Client: The target is a DUF3291 domain-containing protein from Bacteroidota.

Target sequence: MQLAQVNIAEMLAPIDDPIMADFVNNLDRINELAEKSDGFVWRLKGDEGNATAITVFDNLFLIINMSVWKDSESLFDFVYKTAHSDILKRKKEWFHKLPRMHMAFWYIENGHEPTPEEAKERLYYLQEHGETPYSFSFKSKFTETDAKEYIPKK

Starting minibinder: SYKDELRRKALEAIEELKKKGFDEDDIVEFAEDMAEFYVNRAKDGESIDDVVDRFYELLKKFFQ

Modelled complex:
Amino acid sequence: MQLAQVNIAEMLAPIDDPIMADFVNNLDRINELAEKSDGFVWRLKGDEGNATAITVFDNLFLIINMSVWKDSESLFDFVYKTAHSDILKRKKEWFHKLPRMHMAFWYIENGHEPTPEEAKERLYYLQEHGETPYSFSFKSKFTETDAKEYIPKK
Amino acid sequence: SYKDELRRKALEAIEELKKKGFDEDDIVEFAEDMAEFYVNRAKDGESIDDVVDRFYELLKKFFQ
């Protein structure tokens, strides 16, 4: 199996507003770094080469970012060993502050490309049930076997 | 515990990171996630000090 990851953010302005331009440039650079990283498999993108135009939430100011990785170590190495300082320093220029549960991980079969609706369901599951093998975060160490044996609650 | 020691190291870095313009809540959130990842994935034979050193260096690099 492979590891899927999703995160969301709520924009302060439409993506095409000039105040968002530096965010988009930083995002494009980070996405290029992800594609060159060991263990990278796939990322969600639209015609513009990123996911900023993809809508899956009722709130049109919510954007989704999703990628697939070989394993949690590969994802961790990318997330925490890639320099994100410019995005973090300027986050309040572009985004509202979100609740802590804004990121989720889950296992997928090799070659599966998760949909935005699938990611939304996994994120809401994590928010409702906490850390489980069905949907989790870096706080948990779940295996493929844990995911295969787990029966999701309705 | 390793988690408590890692959290203490993050607190030591908070003042430096605040001078660089990072929000304290963001620093704490990332430090807690990193600490839990390292605690859950500690390598065999790795001492607490080695885990704390790797975490501290990664935290400083991430917020540089």

Consultant: Every structure and outcome here reflects a computed view of the interface, not a laboratory measurement.

Client: How does the variant with R41E and L58M fare?

Consultant: It is predicted to bind more weakly than the start. The binder's Arg41, in helix 2, originally hydrogen-bonds to target Ser72 and lies against Lys141, while Leu58, in helix 3, rests on target Phe76, Tyr80 and Lys81. The variant cannot be placed reliably, so its own contacts are unknown.

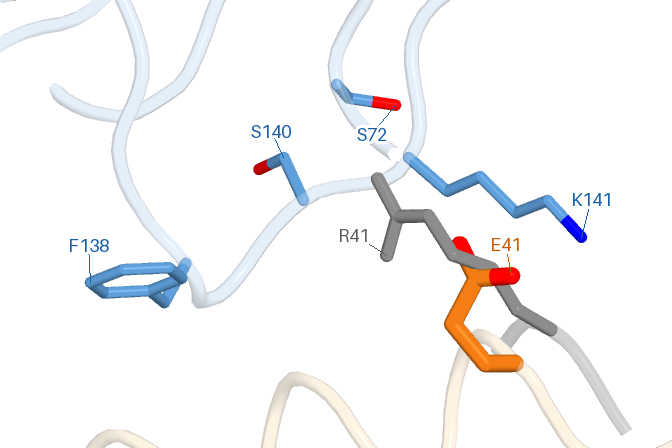
R41E beside target Ser72 and Lys141, with the old side chain gray, the new one orange and target residues blue. The close-ups each come from a single predicted structure, whose polar contacts are dashed; only those that persist from model to model count as bonds in the text.

Client: What about R41N with G45P?

Consultant: Weaker binding is predicted here too, with no dependable pose. Asparagine lacks arginine's charge and its reach toward target Ser72. The binder's Gly45 has no steady target contact, but proline could strain its loop, so either swap may be responsible.

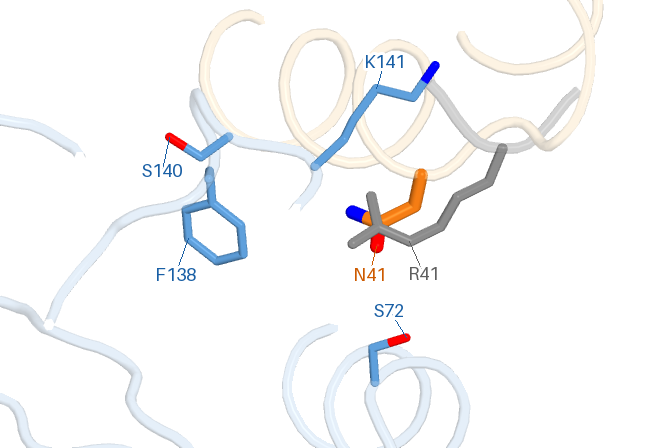
R41N near target Ser72, Ser140 and Lys141.

Client: And R41N paired with F37H?

Consultant: This pair is also expected to bind more weakly. The binder's Phe37, in helix 2, nestles against target Phe76 and Phe138. A more polar histidine may suit that greasy patch poorly, but the new placement is uncertain and binder Arg41 is lost as well.

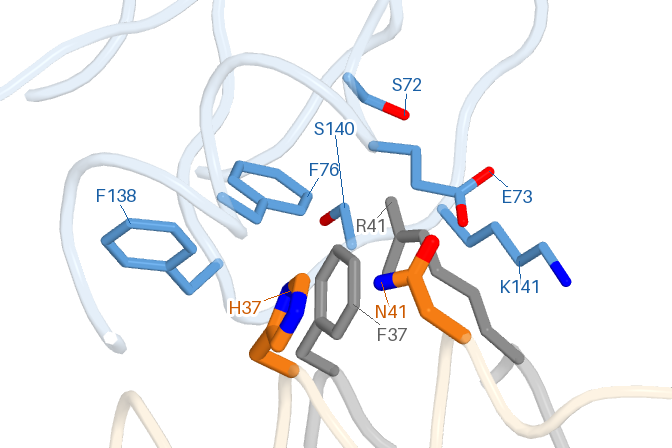
F37H and R41N with target Ser72, Phe76, Phe138 and Lys141.

Client: What do A10L and F63A do?

Consultant: They weaken predicted binding and leave the pose unresolved. The binder's Ala10, in helix 1, has no consistent target partner, whereas Phe63, in helix 3, touches target Leu88. Leucine might crowd the binder's fold, and the two effects cannot be separated.

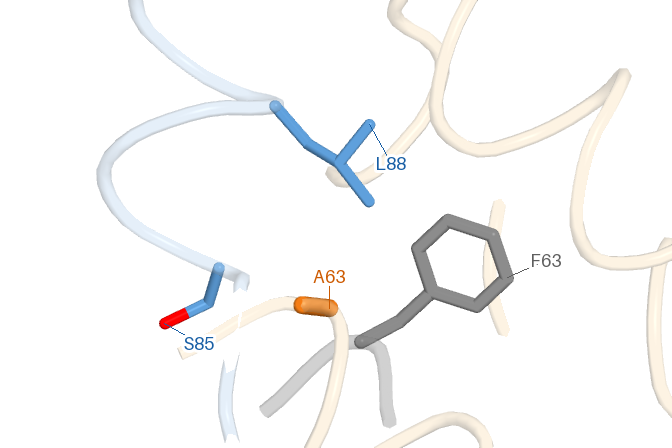
F63A overlaid on the earlier pose, near target Ser85 and Leu88.

Client: How about D33L and F62D?

Consultant: The prediction is for weaker binding, without a trustworthy placement. In the start, binder Asp33 forms a salt bridge with target Arg100, and binder Phe62 sits against target Tyr80, His84 and Leu88. Leucine cannot make that bridge, and a charged aspartate is probably costly in such a nonpolar setting.

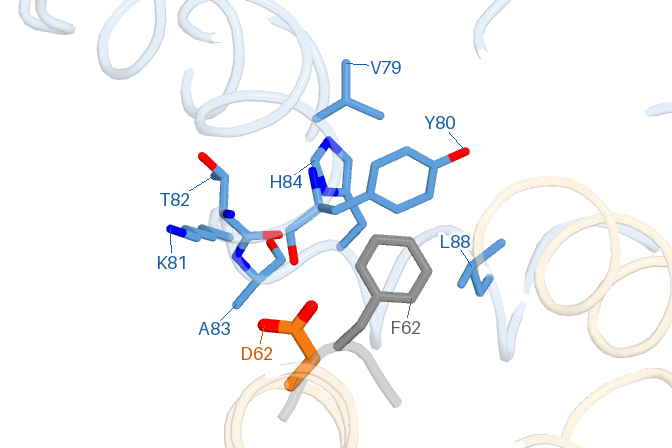
F62D superimposed on the earlier pose, with target Tyr80, His84 and Leu88.

Client: What happens with D26P and N40Q?

Consultant: The variant is modelled as binding more weakly. Within the binder's helix 2, Asp26 pairs with target Lys91, and Asn40 hydrogen-bonds to the backbone of target Lys139. Glutamine's extra length might spoil that bond, though there is no reliable pose to confirm it.

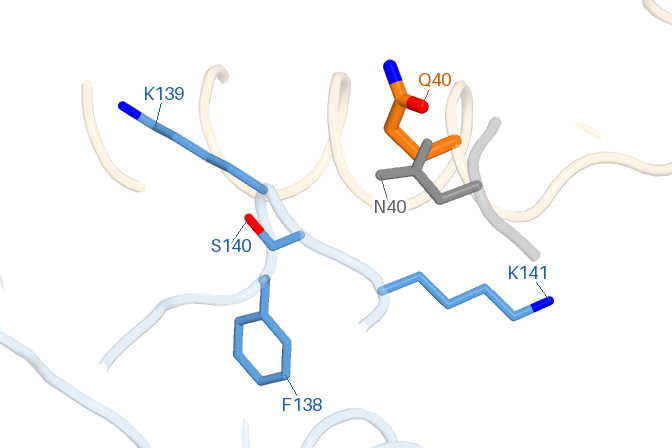
N40Q laid onto the earlier pose, beside target Lys139 and Lys141.

Client: And M34Y with F62I?

Consultant: Predicted binding is about unchanged, so the start remains the running best. The binder's Met34 and Phe62 both meet target Tyr80. Tyrosine and isoleucine preserve nonpolar surface, which may explain the tolerance, but where this variant sits is uncertain.

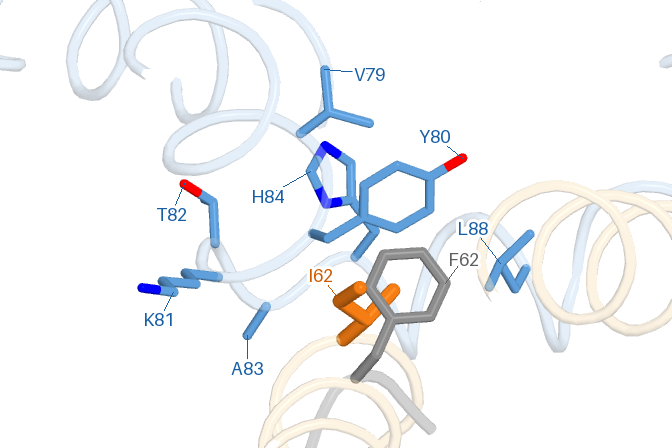
F62I overlaid on the earlier pose, near target Tyr80, His84 and Leu88.

Client: What comes of E29Y and D33A?

Consultant: Together they are predicted to make it bind more weakly. In binder helix 2, Glu29 only grazes target Arg100 and His102, while Asp33 bridges to that arginine. Removing both acids may reduce attraction to a positively charged surface, although the new contacts are unresolved.

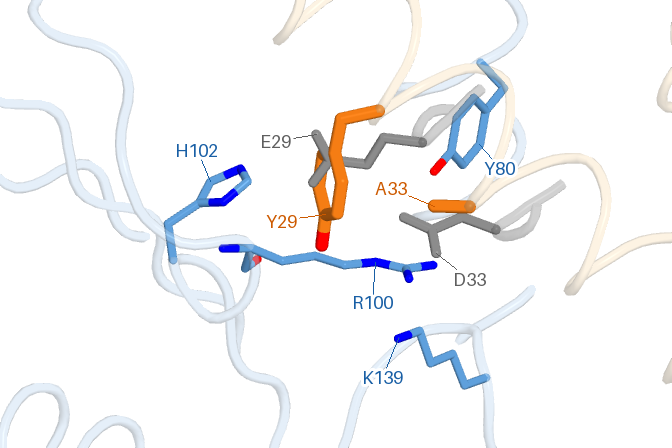
E29Y and D33A on the earlier pose, with target Arg100, His102 and Lys139.

Client: How does D26P do alongside F63V?

Consultant: This variant is predicted to bind far more tightly and becomes the running best. Binder position 26 trades its salt bridge with target Lys91 for proline contact with Lys92. Position 63 leaves target Leu88 and merely brushes Lys89. The binder's Ile27 and Phe62 now reach that lysine as its Phe22 lets go, and its Asp23 loses a bridge to target Lys97. This suggests the binder settles differently, with neither swap earning the credit alone.

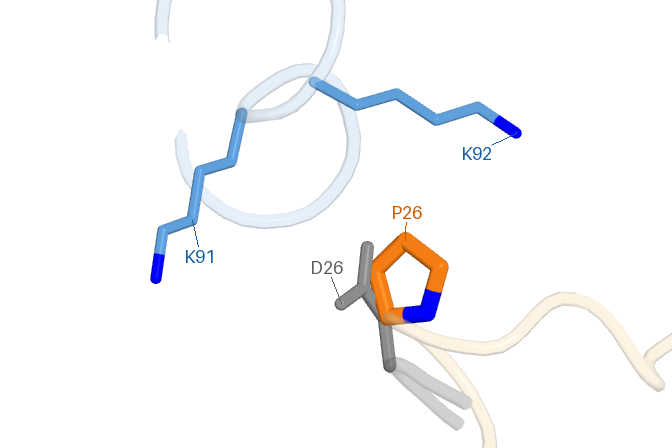
D26P beside target Lys91 and Lys92.

Client: What about F30H and V63A?

Consultant: Tighter binding is predicted, and both swaps carry forward. In helix 2, binder His30 keeps phenylalanine's contacts with target Tyr80 and Leu88 and adds a hydrogen bond to Tyr80. A polar ring plausibly suits a tyrosine, which offers both a ring and a hydroxyl. Binder Ala63, like valine, hardly reaches target Lys89, while binder Asp33 gains a salt bridge to target Lys139.

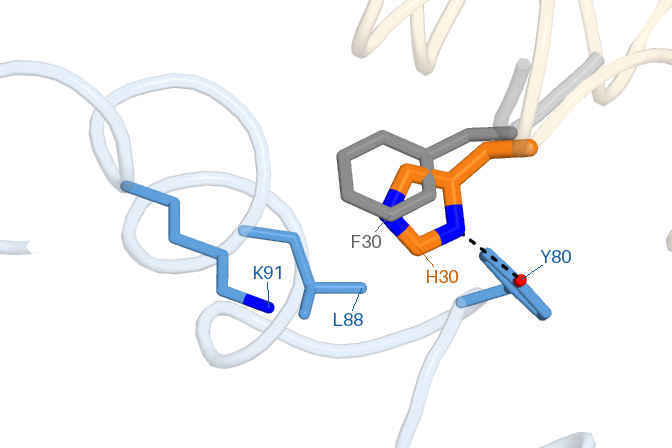
F30H with target Tyr80, Leu88 and Lys91.

Client: And M34W with N40E?

Consultant: That design is expected to bind far more weakly, and has no credible pose. Binder Met34 fits against target Phe76 and Tyr80, where tryptophan may be too bulky. Glutamate's side chain also cannot donate a hydrogen bond, which may cost binder Asn40's link to the backbone of target Lys139.

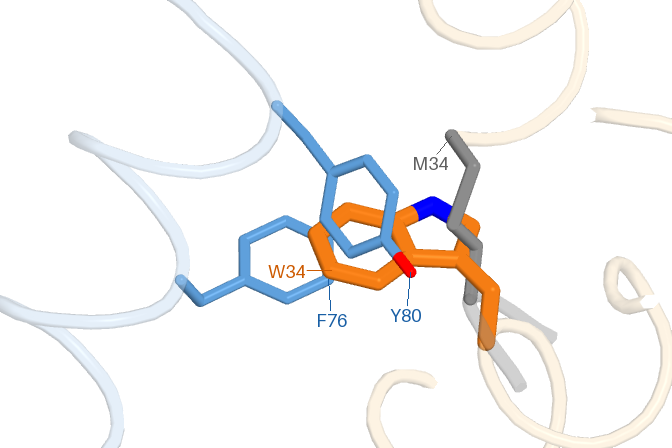
M34W superimposed on the earlier pose, against target Phe76 and Tyr80.

Client: What do E24D and E36S change?

Consultant: Predicted binding holds level, and neither is kept. In the binder's loop, the shorter Asp24 preserves the salt bridge to target Lys92. In helix 2, Ser36 touches target Lys139 as glutamate does, so charge there appears dispensable.

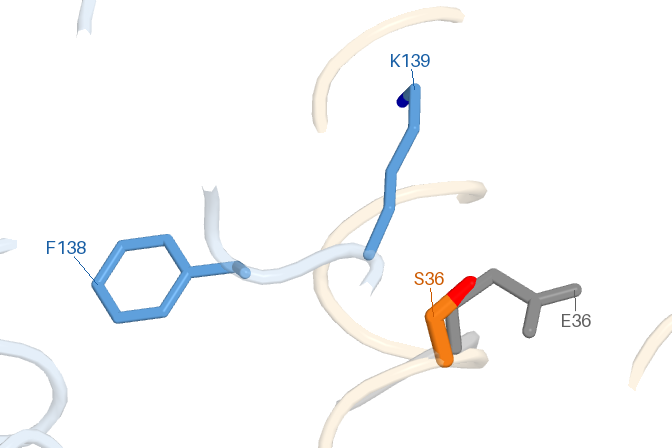
E36S near target Phe138 and Lys139.

Client: How about D33S and A63I?

Consultant: The computed binding is much the same, so the running best stands. Binder Ser33 gives up aspartate's salt bridge with target Lys139, suggesting that bridge is not essential. Binder Ile63, despite its added bulk, still only skims target Lys89.

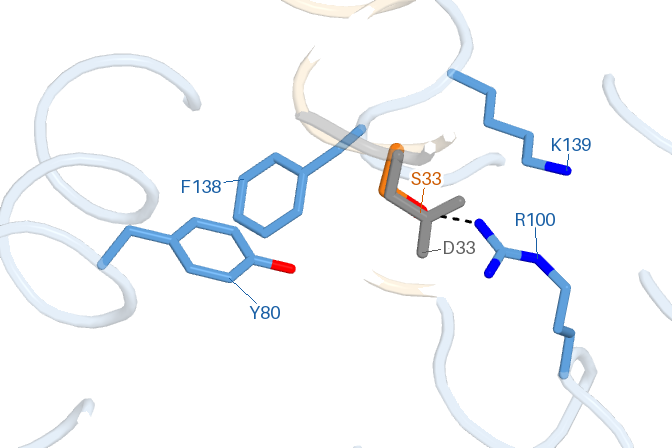
D33S among target Tyr80, Arg100, Phe138 and Lys139.

Client: And D25T with K61R?

Consultant: No real change in binding is predicted, and both are left behind. Binder Thr25 loses aspartate's bridge to target Lys97, while binder Asp23 picks one up with target Lys92, perhaps compensating. Position 61, in binder helix 3, stays at the fringe with either side chain.

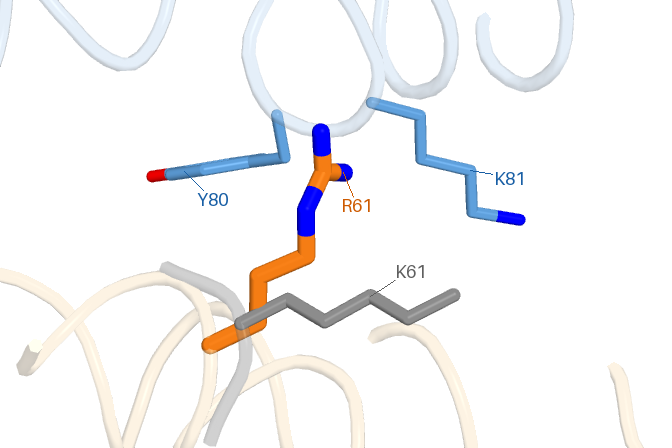
K61R beside target Tyr80 and Lys81.

Client: What is the result of P26D and R41H?

Consultant: The pair is predicted to bind more tightly, making this the running best. Binder His41 retains the hydrogen bond to target Ser72 and contact with Glu73 and Lys141. It replaces arginine's salt bridge to target Glu73 with a hydrogen bond and drops the bond to Ser140's backbone. Binder Pro26 has no steady contact by this stage, and the restored aspartate only grazes target Lys92 and Lys97. Histidine's compact fit is therefore the likelier cause, though it is not isolated.

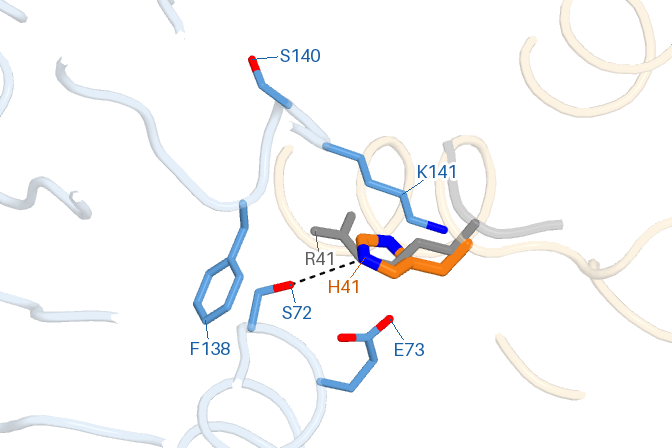
R41H with target Ser72, Glu73, Ser140 and Lys141.

Client: How do D26Q and L58W fare?

Consultant: Much weaker binding is predicted. Binder Trp58 keeps leucine's contacts with target Phe76, Tyr80 and Lys81 and adds a hydrogen bond to Tyr80's backbone, while binder Gln26 bonds to the backbone of target Lys89. However, the binder's Glu24 and Glu29 lose their salt bridges to target Lys92 and Lys97. The larger side chains may shift the binder, since their own contacts do not explain the drop.

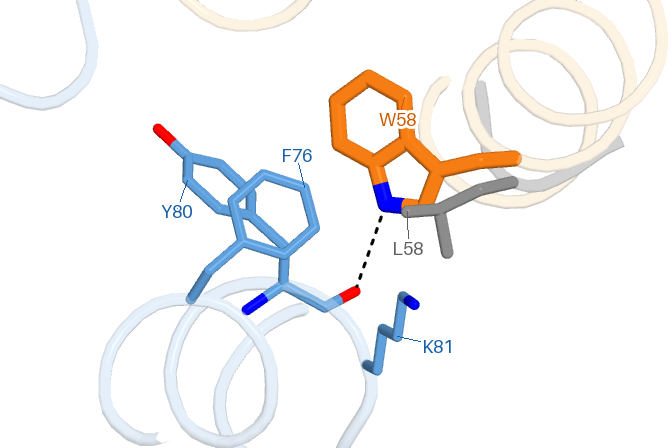
L58W against target Phe76, Tyr80 and Lys81.

Client: What about E24L and Y38F?

Consultant: They leave predicted binding roughly where it is, and are not adopted. Binder Leu24 loses the bridge to target Lys92, but binder Asp26 takes it over. In helix 2, Phe38 meets target Phe76 just as tyrosine does, so the hydroxyl seems unnecessary.

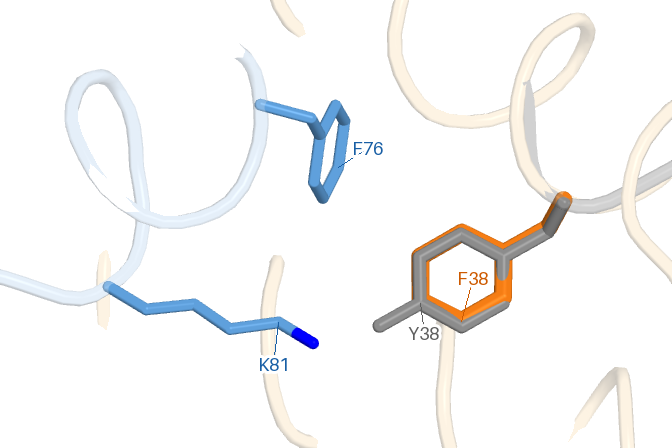
Y38F near target Phe76 and Lys81.

Client: And H30I with E36S?

Consultant: This variant is predicted to bind far more weakly. Binder Ile30 still touches target Tyr80 but loses histidine's hydrogen bond to it and the contact with Leu88, and the surrounding salt bridges rearrange. Binder Ser36 stays against target Lys139 and is tolerated in an earlier variant, which points to H30I as the probable cause.

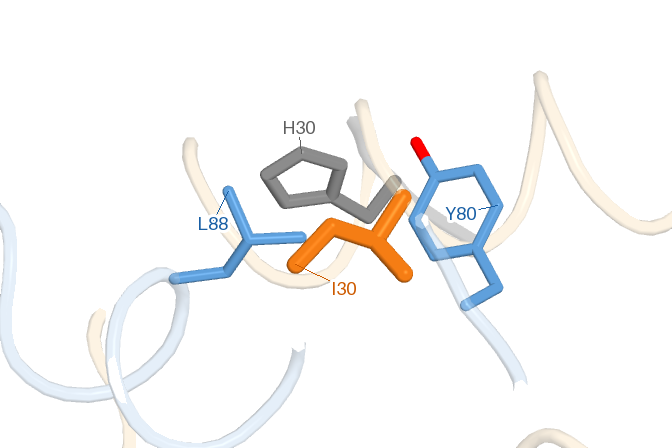
H30I beside target Tyr80 and Leu88.

Client: Which design is best overall?

Consultant: It is the variant produced by P26D and R41H, which differs from the start by F30H, R41H and F63A. It is predicted to bind far more tightly than the start, with a confidently modelled interface.

Final sequence: SYKDELRRKALEAIEELKKKGFDEDDIVEHAEDMAEFYVNHAKDGESIDDVVDRFYELLKKFAQ

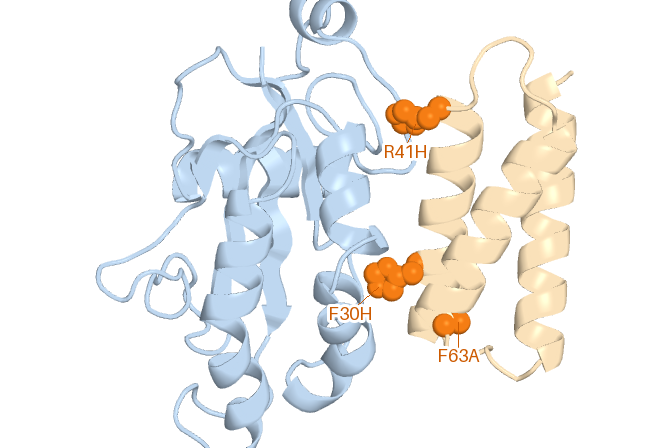
The whole final complex, with the target pale blue, the binder pale orange and side chains that differ from the start as orange spheres.

Client: What does this target want from a binder?

Consultant: The predictions favor a nonpolar center around target Phe76, Tyr80, Leu88 and Phe138, supplied by the binder's Met34, Phe37, Tyr38, Leu58 and Phe62. Beside it, they favor rings that can also hydrogen-bond: binder His30 at target Tyr80, and binder His41 at target Ser72 and Glu73. The binder's Asn40 adds a short amide that bonds to the backbone of target Lys139.

Around the edge, acidic binder residues at 24, 25, 29 and 33 meet target Lys92, Lys97 and Lys139, though individual bridges often appear replaceable. Binder position 36 tolerates serine, 38 accepts phenylalanine, and alanine suffices at 63.

The predictions argue against binders with tryptophan at 34 or 58, isoleucine at 30, histidine at 37, aspartate at 62, glutamine or glutamate at 40, and glutamate or asparagine at 41. Because the swaps come in pairs, each of these single-position preferences remains an inference.